Student: The target is filamentous hemagglutinin from Xanthomonas: MPTARFVQGVIAGADVGITAGNLLNQGRISGTGAVSLEARNDLLNQGQIQGRDVALVAGNNLVSEASM

The starting antibody Fv is: VH: EVQLVESGPALVKPTQTLTLTCSFSGFSLSTSGIHVSWIRQPPGKALEWLALILDGGGWRYITYSSSLKTRLTISKDTSKSQVVLTMTNMDPVDTATYYCARVRFTGRMSETPLVLWGRGTLVTVSS VL: QPVLTQPPSASGTPGQRVTISCSGSSSNIGRKYVSWYQQVPGTAPKLLIYGNSNRPSGVPDRFSGSKSATSASLAISGLQSEDEADYYCAAWDNSVTNTLVFGGGTKLTVL

Co-folded model of the target and the binder:
């Protein structure tokens, strides 16, 4: 599990799971089913997250600067 | 005006599972998001935070009290504007008034005041 | 023991200024926003201050909040008999996981 994950492009799939120490999304994360994003510390979203069931976990802070 | 109403049993026996529902009344559901926190207060004692759910209609964020997390589940009833709290293995020390409160979320978790509280419901745990 | 420490009681006379302290740590007040809640006996708590110093609509301007380092303070000027209540500070804490914590509460008596 990486200490940081930075998404700038497109991650798409049926189910999408991302786990990191800190997670920054500036791109598009899209699932046709479940999308699960887990940050041990901070989850910062500046892009799009789309799915049938989108679950977010942050051990410190969740910050959303874009439409989710 | 918007009001939150807690509902559930007034009396629970030790070891049973408590289920509480937080309902909104006097409320038009034309707005986004259901953001709710549960808090309890034993008689004559301090407020104790239990759980929080942020539900934006297309995403959710959930966090629990560290000491109680193995006993707690918070969820949104998708068919209703209701939030449900379940607490397993009740004990007499869990006797308290349980509150639900509306959370204001404007994009940052650290700025999530409890802007509107229900009147609370007393749950007594006794054999 | 509460993570946030408040004096268990405070008192003042009508018209005076009273302050209630809330002492925390770098994992909460030091890096997170503070809210204050008022609870009149027999009623549910009510939001009084958020974001360290902001008053929601309907809260009189004689209530003010501040924060310095790892401590926060609620000040009540022009004290009135209806201010007799319990007061709680709250902040997020990330020492273990991200959780909301309350102070132990301060019972304010108006003489």
């Amino acid at each position: 599990m990486p200490t940081a994950r930075f998404v700038q492009g497109v991650i798409a799939g049926a189910d999408v799971g991302i786990t990191a120490g800190n997670l920054l999304n500036q791109g598009r994360i899209s699932g046709t089913g479940a999308v699960s994003l887990e940050a041990r510390n901070d989850l910062l979203n500046q892009g799009q997250i789309q799915g049938r069931d989108v679950a977010l976990v942050a051990g410190n802070n969740l910050v959303s600067e874009a439409s989710m | 005006e918007v009001q939150l109403v807690e509902s559930g049993p007034a009396l629970v026996k030790p070891t049973q599972t408590l289920t509480l529902t937080c309902s909104f009344s006097g409320f038009s559901l034309s707005t986004s998001g259901i953001h709710v926190s549960w808090i309890r207060q034993p008689p004559g004692k301090a407020l104790e935070w239990l759980a929080l759910i942020l539900d934006g209609g297309g995403w959710r964020y959930i966090t629990y009290s560290s000491s109680l997390k193995t006993r707690l589940t918070i969820s949104k009833d998708t068919s209703k504007s209701q939030v449900v709290l379940t607490m397993t293995n009740m004990d007499p020390v869990d006797t308290a008034t349980y509150y639900c409160a509306r959370v204001r979320f404007t994009g940052r978790m650290s700025e999530t005041p409890l802007v509107l509280w229900g009147r609370g419901t007393l749950v007594t745990v006794s054999s | 023991q509460p993570v946030l420490t408040q004096p268990p009681s405070a008192s003042g006379t009508p018209g005076q200024r009273v302050t209630i302290s809330c002492s925390g740590s770098s994992s909460n007040i030091g890096r997170k926003y503070v809210s204050w809640y008022q609870q009149v006996p027999g009623t549910a708590p009510k939001l009084l201050i958020y974001g360290n110093s902001n008053r929601p609509s309907g809260v009189p301007d004689r209530f003010s909040g501040s924060k310095s380092a790892t401590s926060a303070s609620l000040a009540i000027s022009g004290l009135q008999s209806e201010d007799e209540a319990d007061y709680y500070c709250a902040a997020w804490d990330n020492s273990v996981t991200n959780t909301l914590v309350f102070g132990g509460g301060t019972k304010l008596t108006v003489l």

Tutor: The structures and binding effects here are model predictions, so experiments might show something different.

Student: Numbering each chain sequentially, the first trial is heavy-chain S110->D in CDR-H3. The serine's backbone hydrogen-bonds to target N61. Can this mutation be regarded as beneficial?

Tutor: Yes, it is predicted to be highly beneficial, and it is carried forward. Aspartate keeps that bond, adds another to N61 and packs against it. This closer fit probably outweighs the loss of a backbone bond between light-chain N98 and target G59.

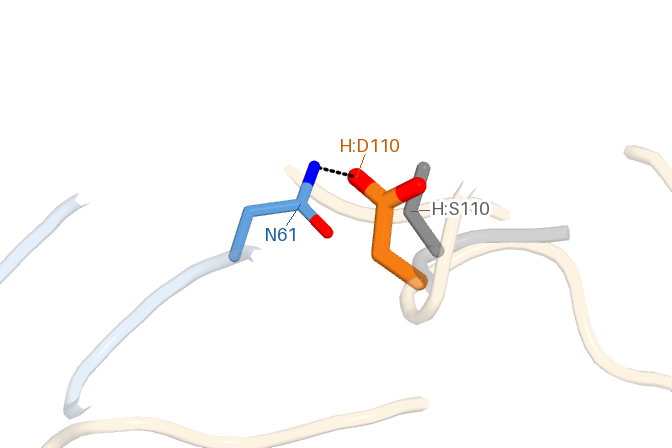
Heavy-chain S110->D beside target N61, with the old side chain gray, the new one orange and the target blue. These views use one predicted model apiece and draw its polar contacts as dashes; some don't hold up in repeat predictions, and the text doesn't count them.

Student: Next is heavy-chain I34->V/G58->V/Y61->L. I34 has no steady contact. In CDR-H2, G58 grazes target V54, while Y61 touches V57, A58 and L62 and bonds to A58's backbone. Would I regret ordering this?

Tutor: No, predicted binding improves, and all three join the best design so far. Heavy-chain V58 pairs backbones with target V54, and L61 rests against target L56 and L62. Heavy-chain F105 also reaches L62, while R60 loses contact with target A55. Better strand pairing and hydrophobic fit may explain the gain, but no mutation is isolated.

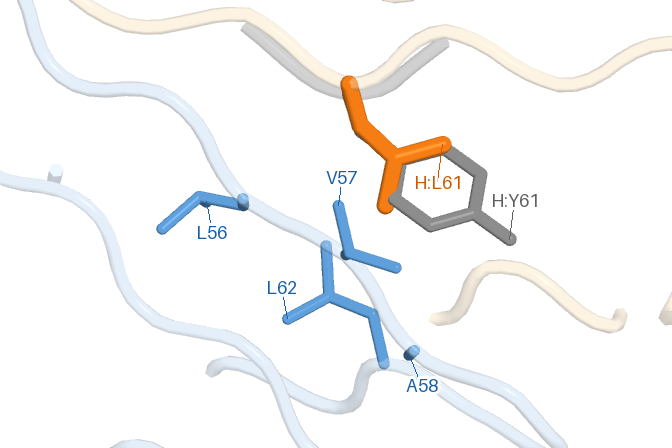
Heavy-chain Y61->L with target L56, V57, A58 and L62.

Student: Heavy-chain R60 forms a salt bridge with target D53 and backbone bonds with V54 and L56. Heavy-chain G107 pairs backbones with target S64. Is R60->N/G107->S a help, a hindrance or neither?

Tutor: A major hindrance in the model, with no reliable bound arrangement. Asparagine cannot form the salt bridge, though either mutation could be responsible.

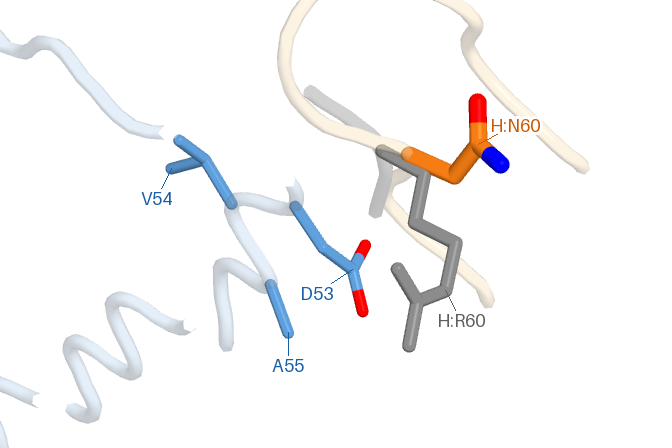
Heavy-chain R60->N overlaid on the earlier pose, near target D53, V54 and A55.

Student: Is heavy-chain R60->N alone, replacing that partner of target D53, likely to be harmful?

Tutor: Yes, it is predicted to be very harmful by itself. No dependable pose emerges, which suggests that the charge pair helps hold the strands in register.

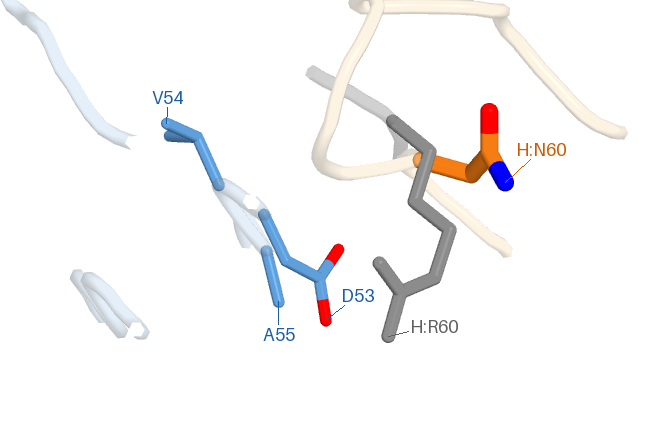
Heavy-chain R60->N on the earlier pose, beside target D53, V54 and A55.

Student: Light-chain K32 and N94 both hydrogen-bond to target N60. If I introduce light-chain K32->T/N94->S with heavy-chain R60->F at the salt bridge, does binding go down?

Tutor: Yes, predicted binding drops sharply, and the placement is uncertain. Losing arginine's charge may suffice, though the shorter light-chain residues could also miss N60.

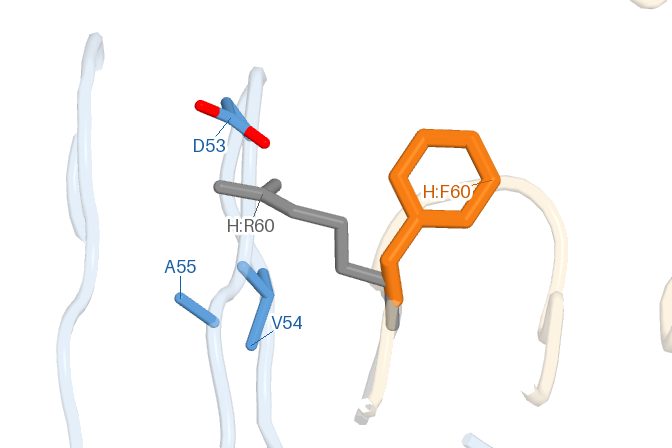
Heavy-chain R60->F on the earlier pose, near target D53, V54 and A55.

Student: Heavy-chain W59 lies against target V54 and M68. Can W59->L be regarded as beneficial alongside light-chain K32->T, at the contact with target N60?

Tutor: No, the pair is computed to be strongly detrimental, without a trustworthy pose. Leucine may cover that hydrophobic patch less well, but the effects cannot be separated.

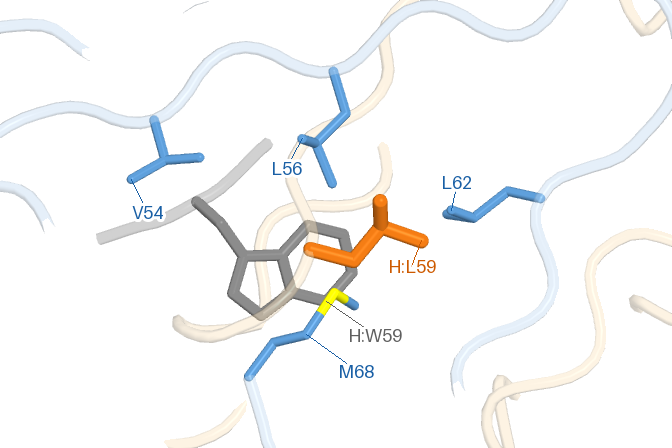
Heavy-chain W59->L on the earlier pose, with target V54, L56, L62 and M68.

Student: Heavy-chain M109 bonds through its backbone to target N61 and L62, and nestles against L62. Would I regret ordering heavy-chain W59->L/M109->N, which again replaces that tryptophan?

Tutor: Probably; predicted binding gets much worse, and the complex is unresolved. Both mutations remove hydrophobic surface, which plausibly weakens packing.

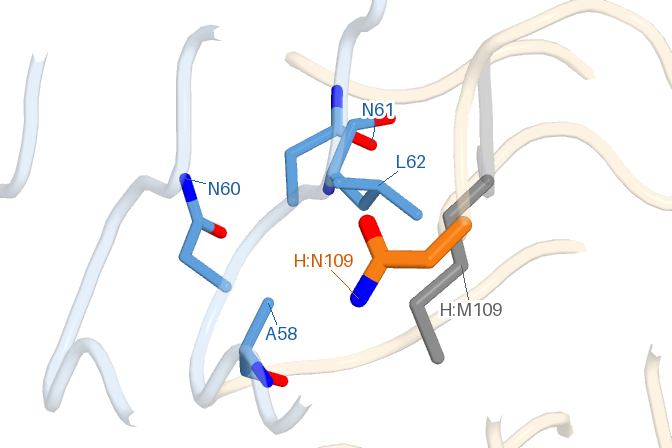
Heavy-chain M109->N on the earlier pose, near target N61 and L62.

Student: What is your verdict on heavy-chain V58->R/R104->D/M109->L? V58 bonds to target V54, R104 has no steady contact, and M109 holds target N61 and L62.

Tutor: A large predicted hindrance, with no reliable contacts to explain it. Arginine near target R52 might be repelled, but that is conjecture.

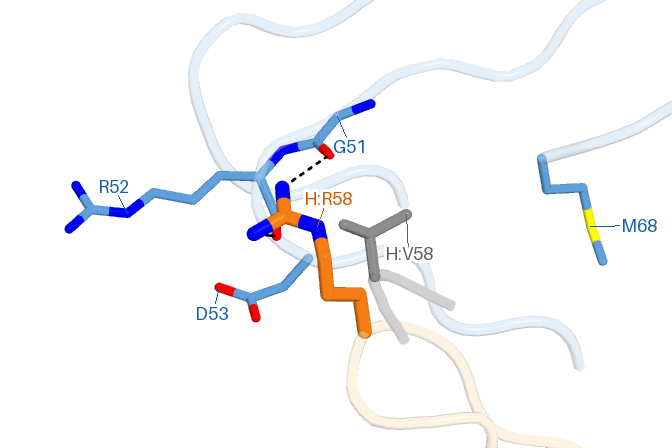
Heavy-chain V58->R with target G51, R52, D53 and M68.

Student: Heavy-chain R108 leans on target V63, and light-chain K32 bonds to target N60. Is R108->L/K32->Y likely to be harmful?

Tutor: Yes, the expected harm is large, and no convincing pose appears. Both positions may prefer long, flexible, positively charged side chains.

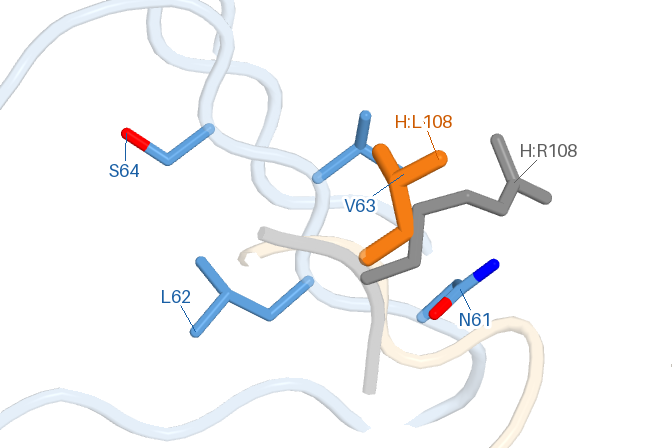
Heavy-chain R108->L on the earlier pose, along target N61 to S64.

Student: So if I introduce heavy-chain R108->E/D110->N, changing the partners of target V63 and N61, does binding go down?

Tutor: Yes, it falls steeply in the model, leaving the geometry unclear. Reversing one charge and removing another might disturb CDR-H3 or its bonding to N61.

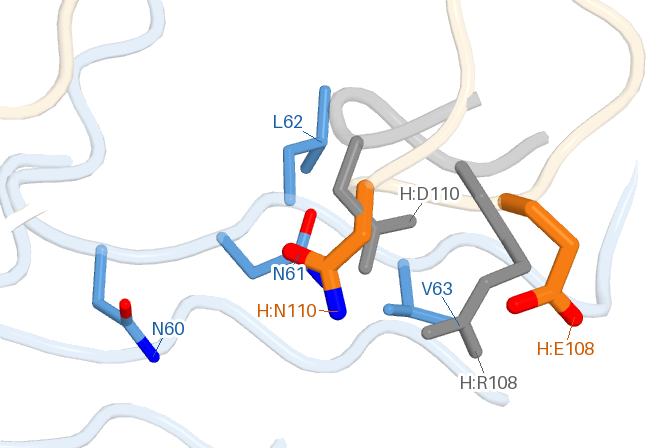
Heavy-chain R108->E/D110->N on the earlier pose, along target N60 to V63.

Student: Heavy-chain L61 and M109 share target L62, L61 also touches L56, and light-chain N94 bonds to target N60. Can heavy-chain L61->G/M109->I with light-chain N94->S be considered beneficial?

Tutor: No, it is predicted to be very detrimental, with no settled binding mode. Glycine removes a packing side chain entirely, though the other mutations may contribute.

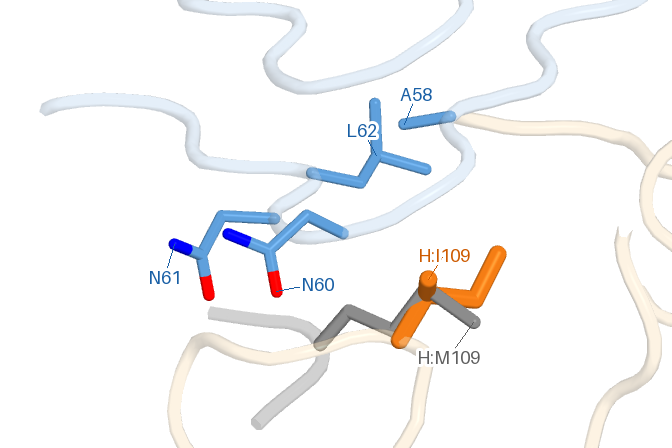
Heavy-chain M109->I with target A58, N60, N61 and L62.

Student: Light-chain N98 touches target G59 and N60 and bonds to the backbones of A58 and N60. Would I regret ordering N98->Y with heavy-chain R108->L, at the target V63 contact?

Tutor: Probably; modelled binding is far worse and the pose doubtful. Tyrosine might crowd the target loop, or R108->L could underlie both setbacks that include it.

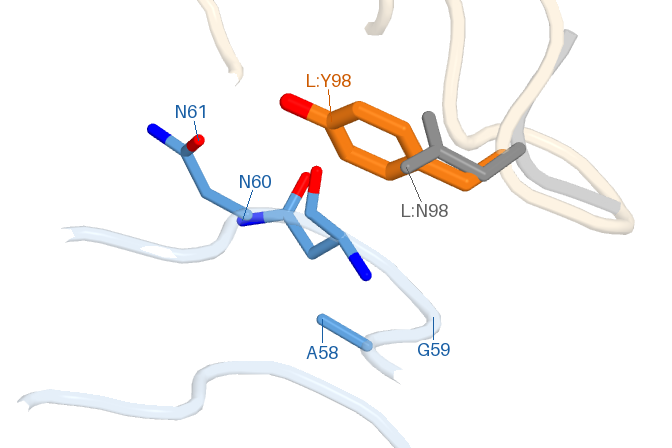
Light-chain N98->Y on the earlier pose, along target A58 to N61.

Student: Is heavy-chain R60->Q/L61->M a help, a hindrance or neither? R60 pairs with target D53, and L61 touches L56 and L62.

Tutor: A major predicted hindrance. Glutamine keeps the backbone bonds to target V54 and L56, and methionine extends the packing to V57 and A58. The salt bridge disappears, however, which is the likely cause given the result for R60->N.

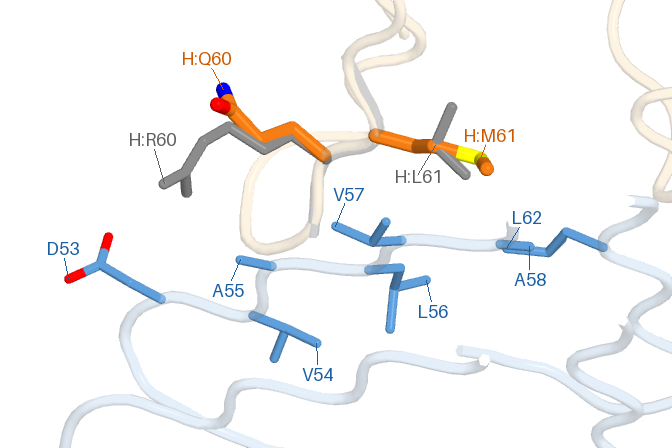
Heavy-chain R60->Q/L61->M with target D53 to A58 and L62.

Student: Heavy-chain D110 bonds to target N61, and light-chain N98 to target A58 and N60. Is D110->K/N98->S likely to be harmful?

Tutor: Yes, severely so in the predictions, which cannot place the antibody reliably. Lysine's amine cannot accept hydrogen bonds as aspartate does, and serine may be too short to reach the loop.

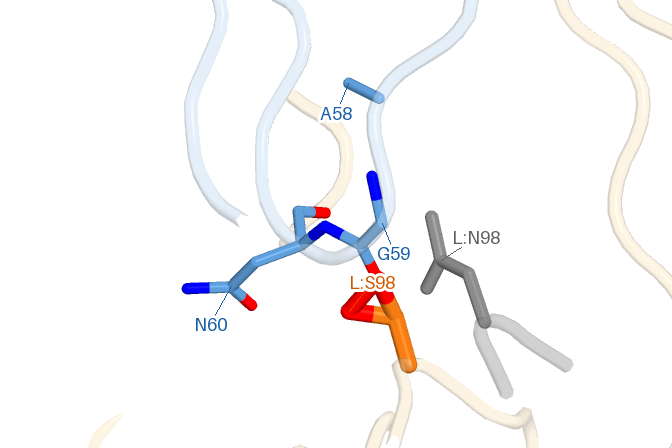
Light-chain N98->S with target A58, G59 and N60.

Student: Neither heavy-chain D55 in CDR-H2 nor E111 in CDR-H3 steadily touches the target. If I introduce D55->N/E111->L, does binding go down?

Tutor: No, predicted binding goes up, and both are kept. Neither new residue makes a steady contact, so contacts do not explain it. Removing two negative charges might help the loops indirectly.

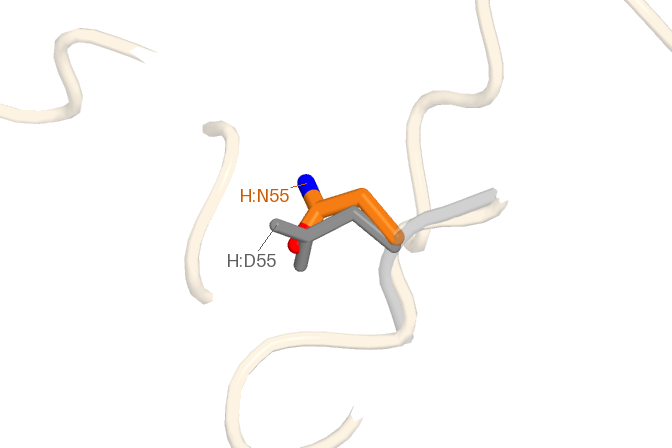
Heavy-chain D55->N, with no target residue close enough to draw.

Student: Heavy-chain G33 in CDR-H1 has no lasting contact, while light-chain N98 touches target G59 and N60 and bonds to N60's backbone. Can G33->D/N98->V be regarded as beneficial?

Tutor: Yes, it is computed to be beneficial and becomes the best design so far. Valine keeps the packing without the hydrogen bond, suggesting that fit matters more there. Heavy-chain D33 gains no steady contact, and the source of the improvement is unclear.

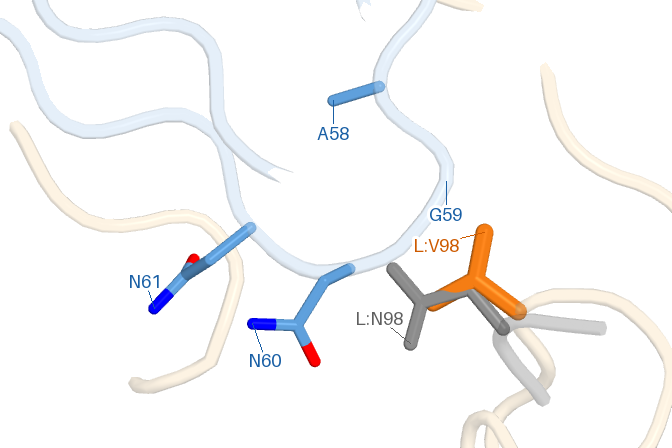
Light-chain N98->V with target A58 to N61.

Student: Would I regret ordering heavy-chain V58->H/M109->W? V58 pairs with target V54, and M109 holds target N61 and L62.

Tutor: Probably; expected binding is much worse, with no credible pose. Either ring may be too bulky where the backbones meet.

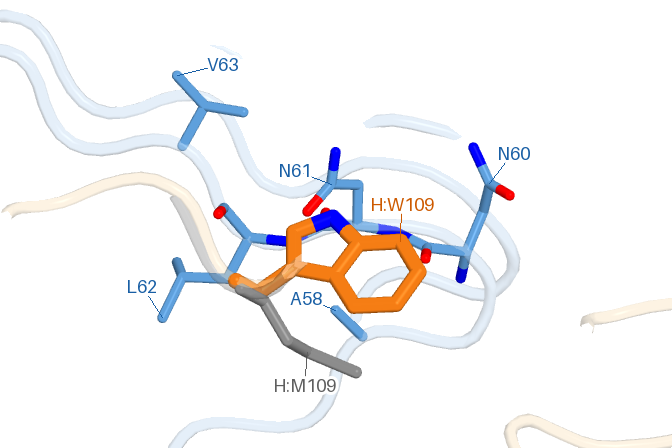
Heavy-chain M109->W on the earlier pose, near target N61, L62 and V63.

Student: Which design comes out best overall?

Tutor: The one carrying heavy-chain G33->D/I34->V/D55->N/G58->V/Y61->L/S110->D/E111->L and light-chain N98->V. It has a confidently modelled interface and is predicted to bind far better than the start: VH: EVQLVESGPALVKPTQTLTLTCSFSGFSLSTSDVHVSWIRQPPGKALEWLALILNGGVWRLITYSSSLKTRLTISKDTSKSQVVLTMTNMDPVDTATYYCARVRFTGRMDLTPLVLWGRGTLVTVSS VL: QPVLTQPPSASGTPGQRVTISCSGSSSNIGRKYVSWYQQVPGTAPKLLIYGNSNRPSGVPDRFSGSKSATSASLAISGLQSEDEADYYCAAWDNSVTVTLVFGGGTKLTVL

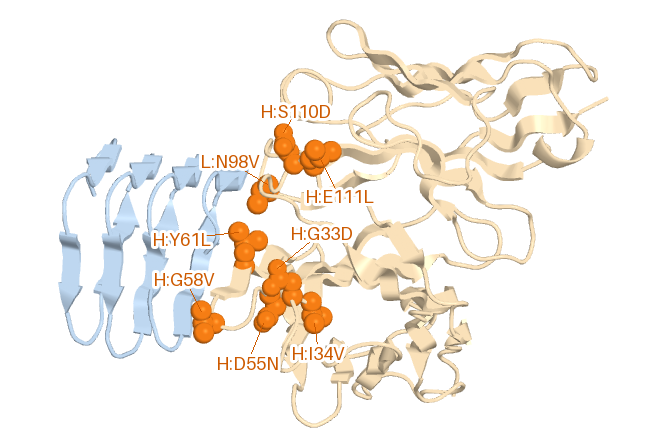
The final complex, with the target pale blue, the binder pale orange and the mutated side chains as orange spheres.

Student: What does this target want from a binder?

Tutor: The predictions favor backbone pairing with its strands: heavy-chain V58 and R60 along target V54 and L56, and heavy-chain G107 and M109 along target S64 and L62. The clearest side-chain preferences are arginine at heavy-chain 60 for target D53 and aspartate at heavy-chain 110 for target N61.

Around these, they favor hydrophobic heavy-chain W59, L61, F105 and M109 over target V54, L56, L62 and M68, with heavy-chain R108 against V63. Polar light-chain K32 and N94 bond to target N60, and compact light-chain V98 fits beside G59.

They argue most directly against removing the charge of heavy-chain R60. Shrinking the hydrophobic residues, replacing heavy-chain R108 or M109 or light-chain K32 or N94, and putting bulky residues at heavy-chain 58 or light-chain 98 also look unfavorable, although that evidence comes only from combined mutations.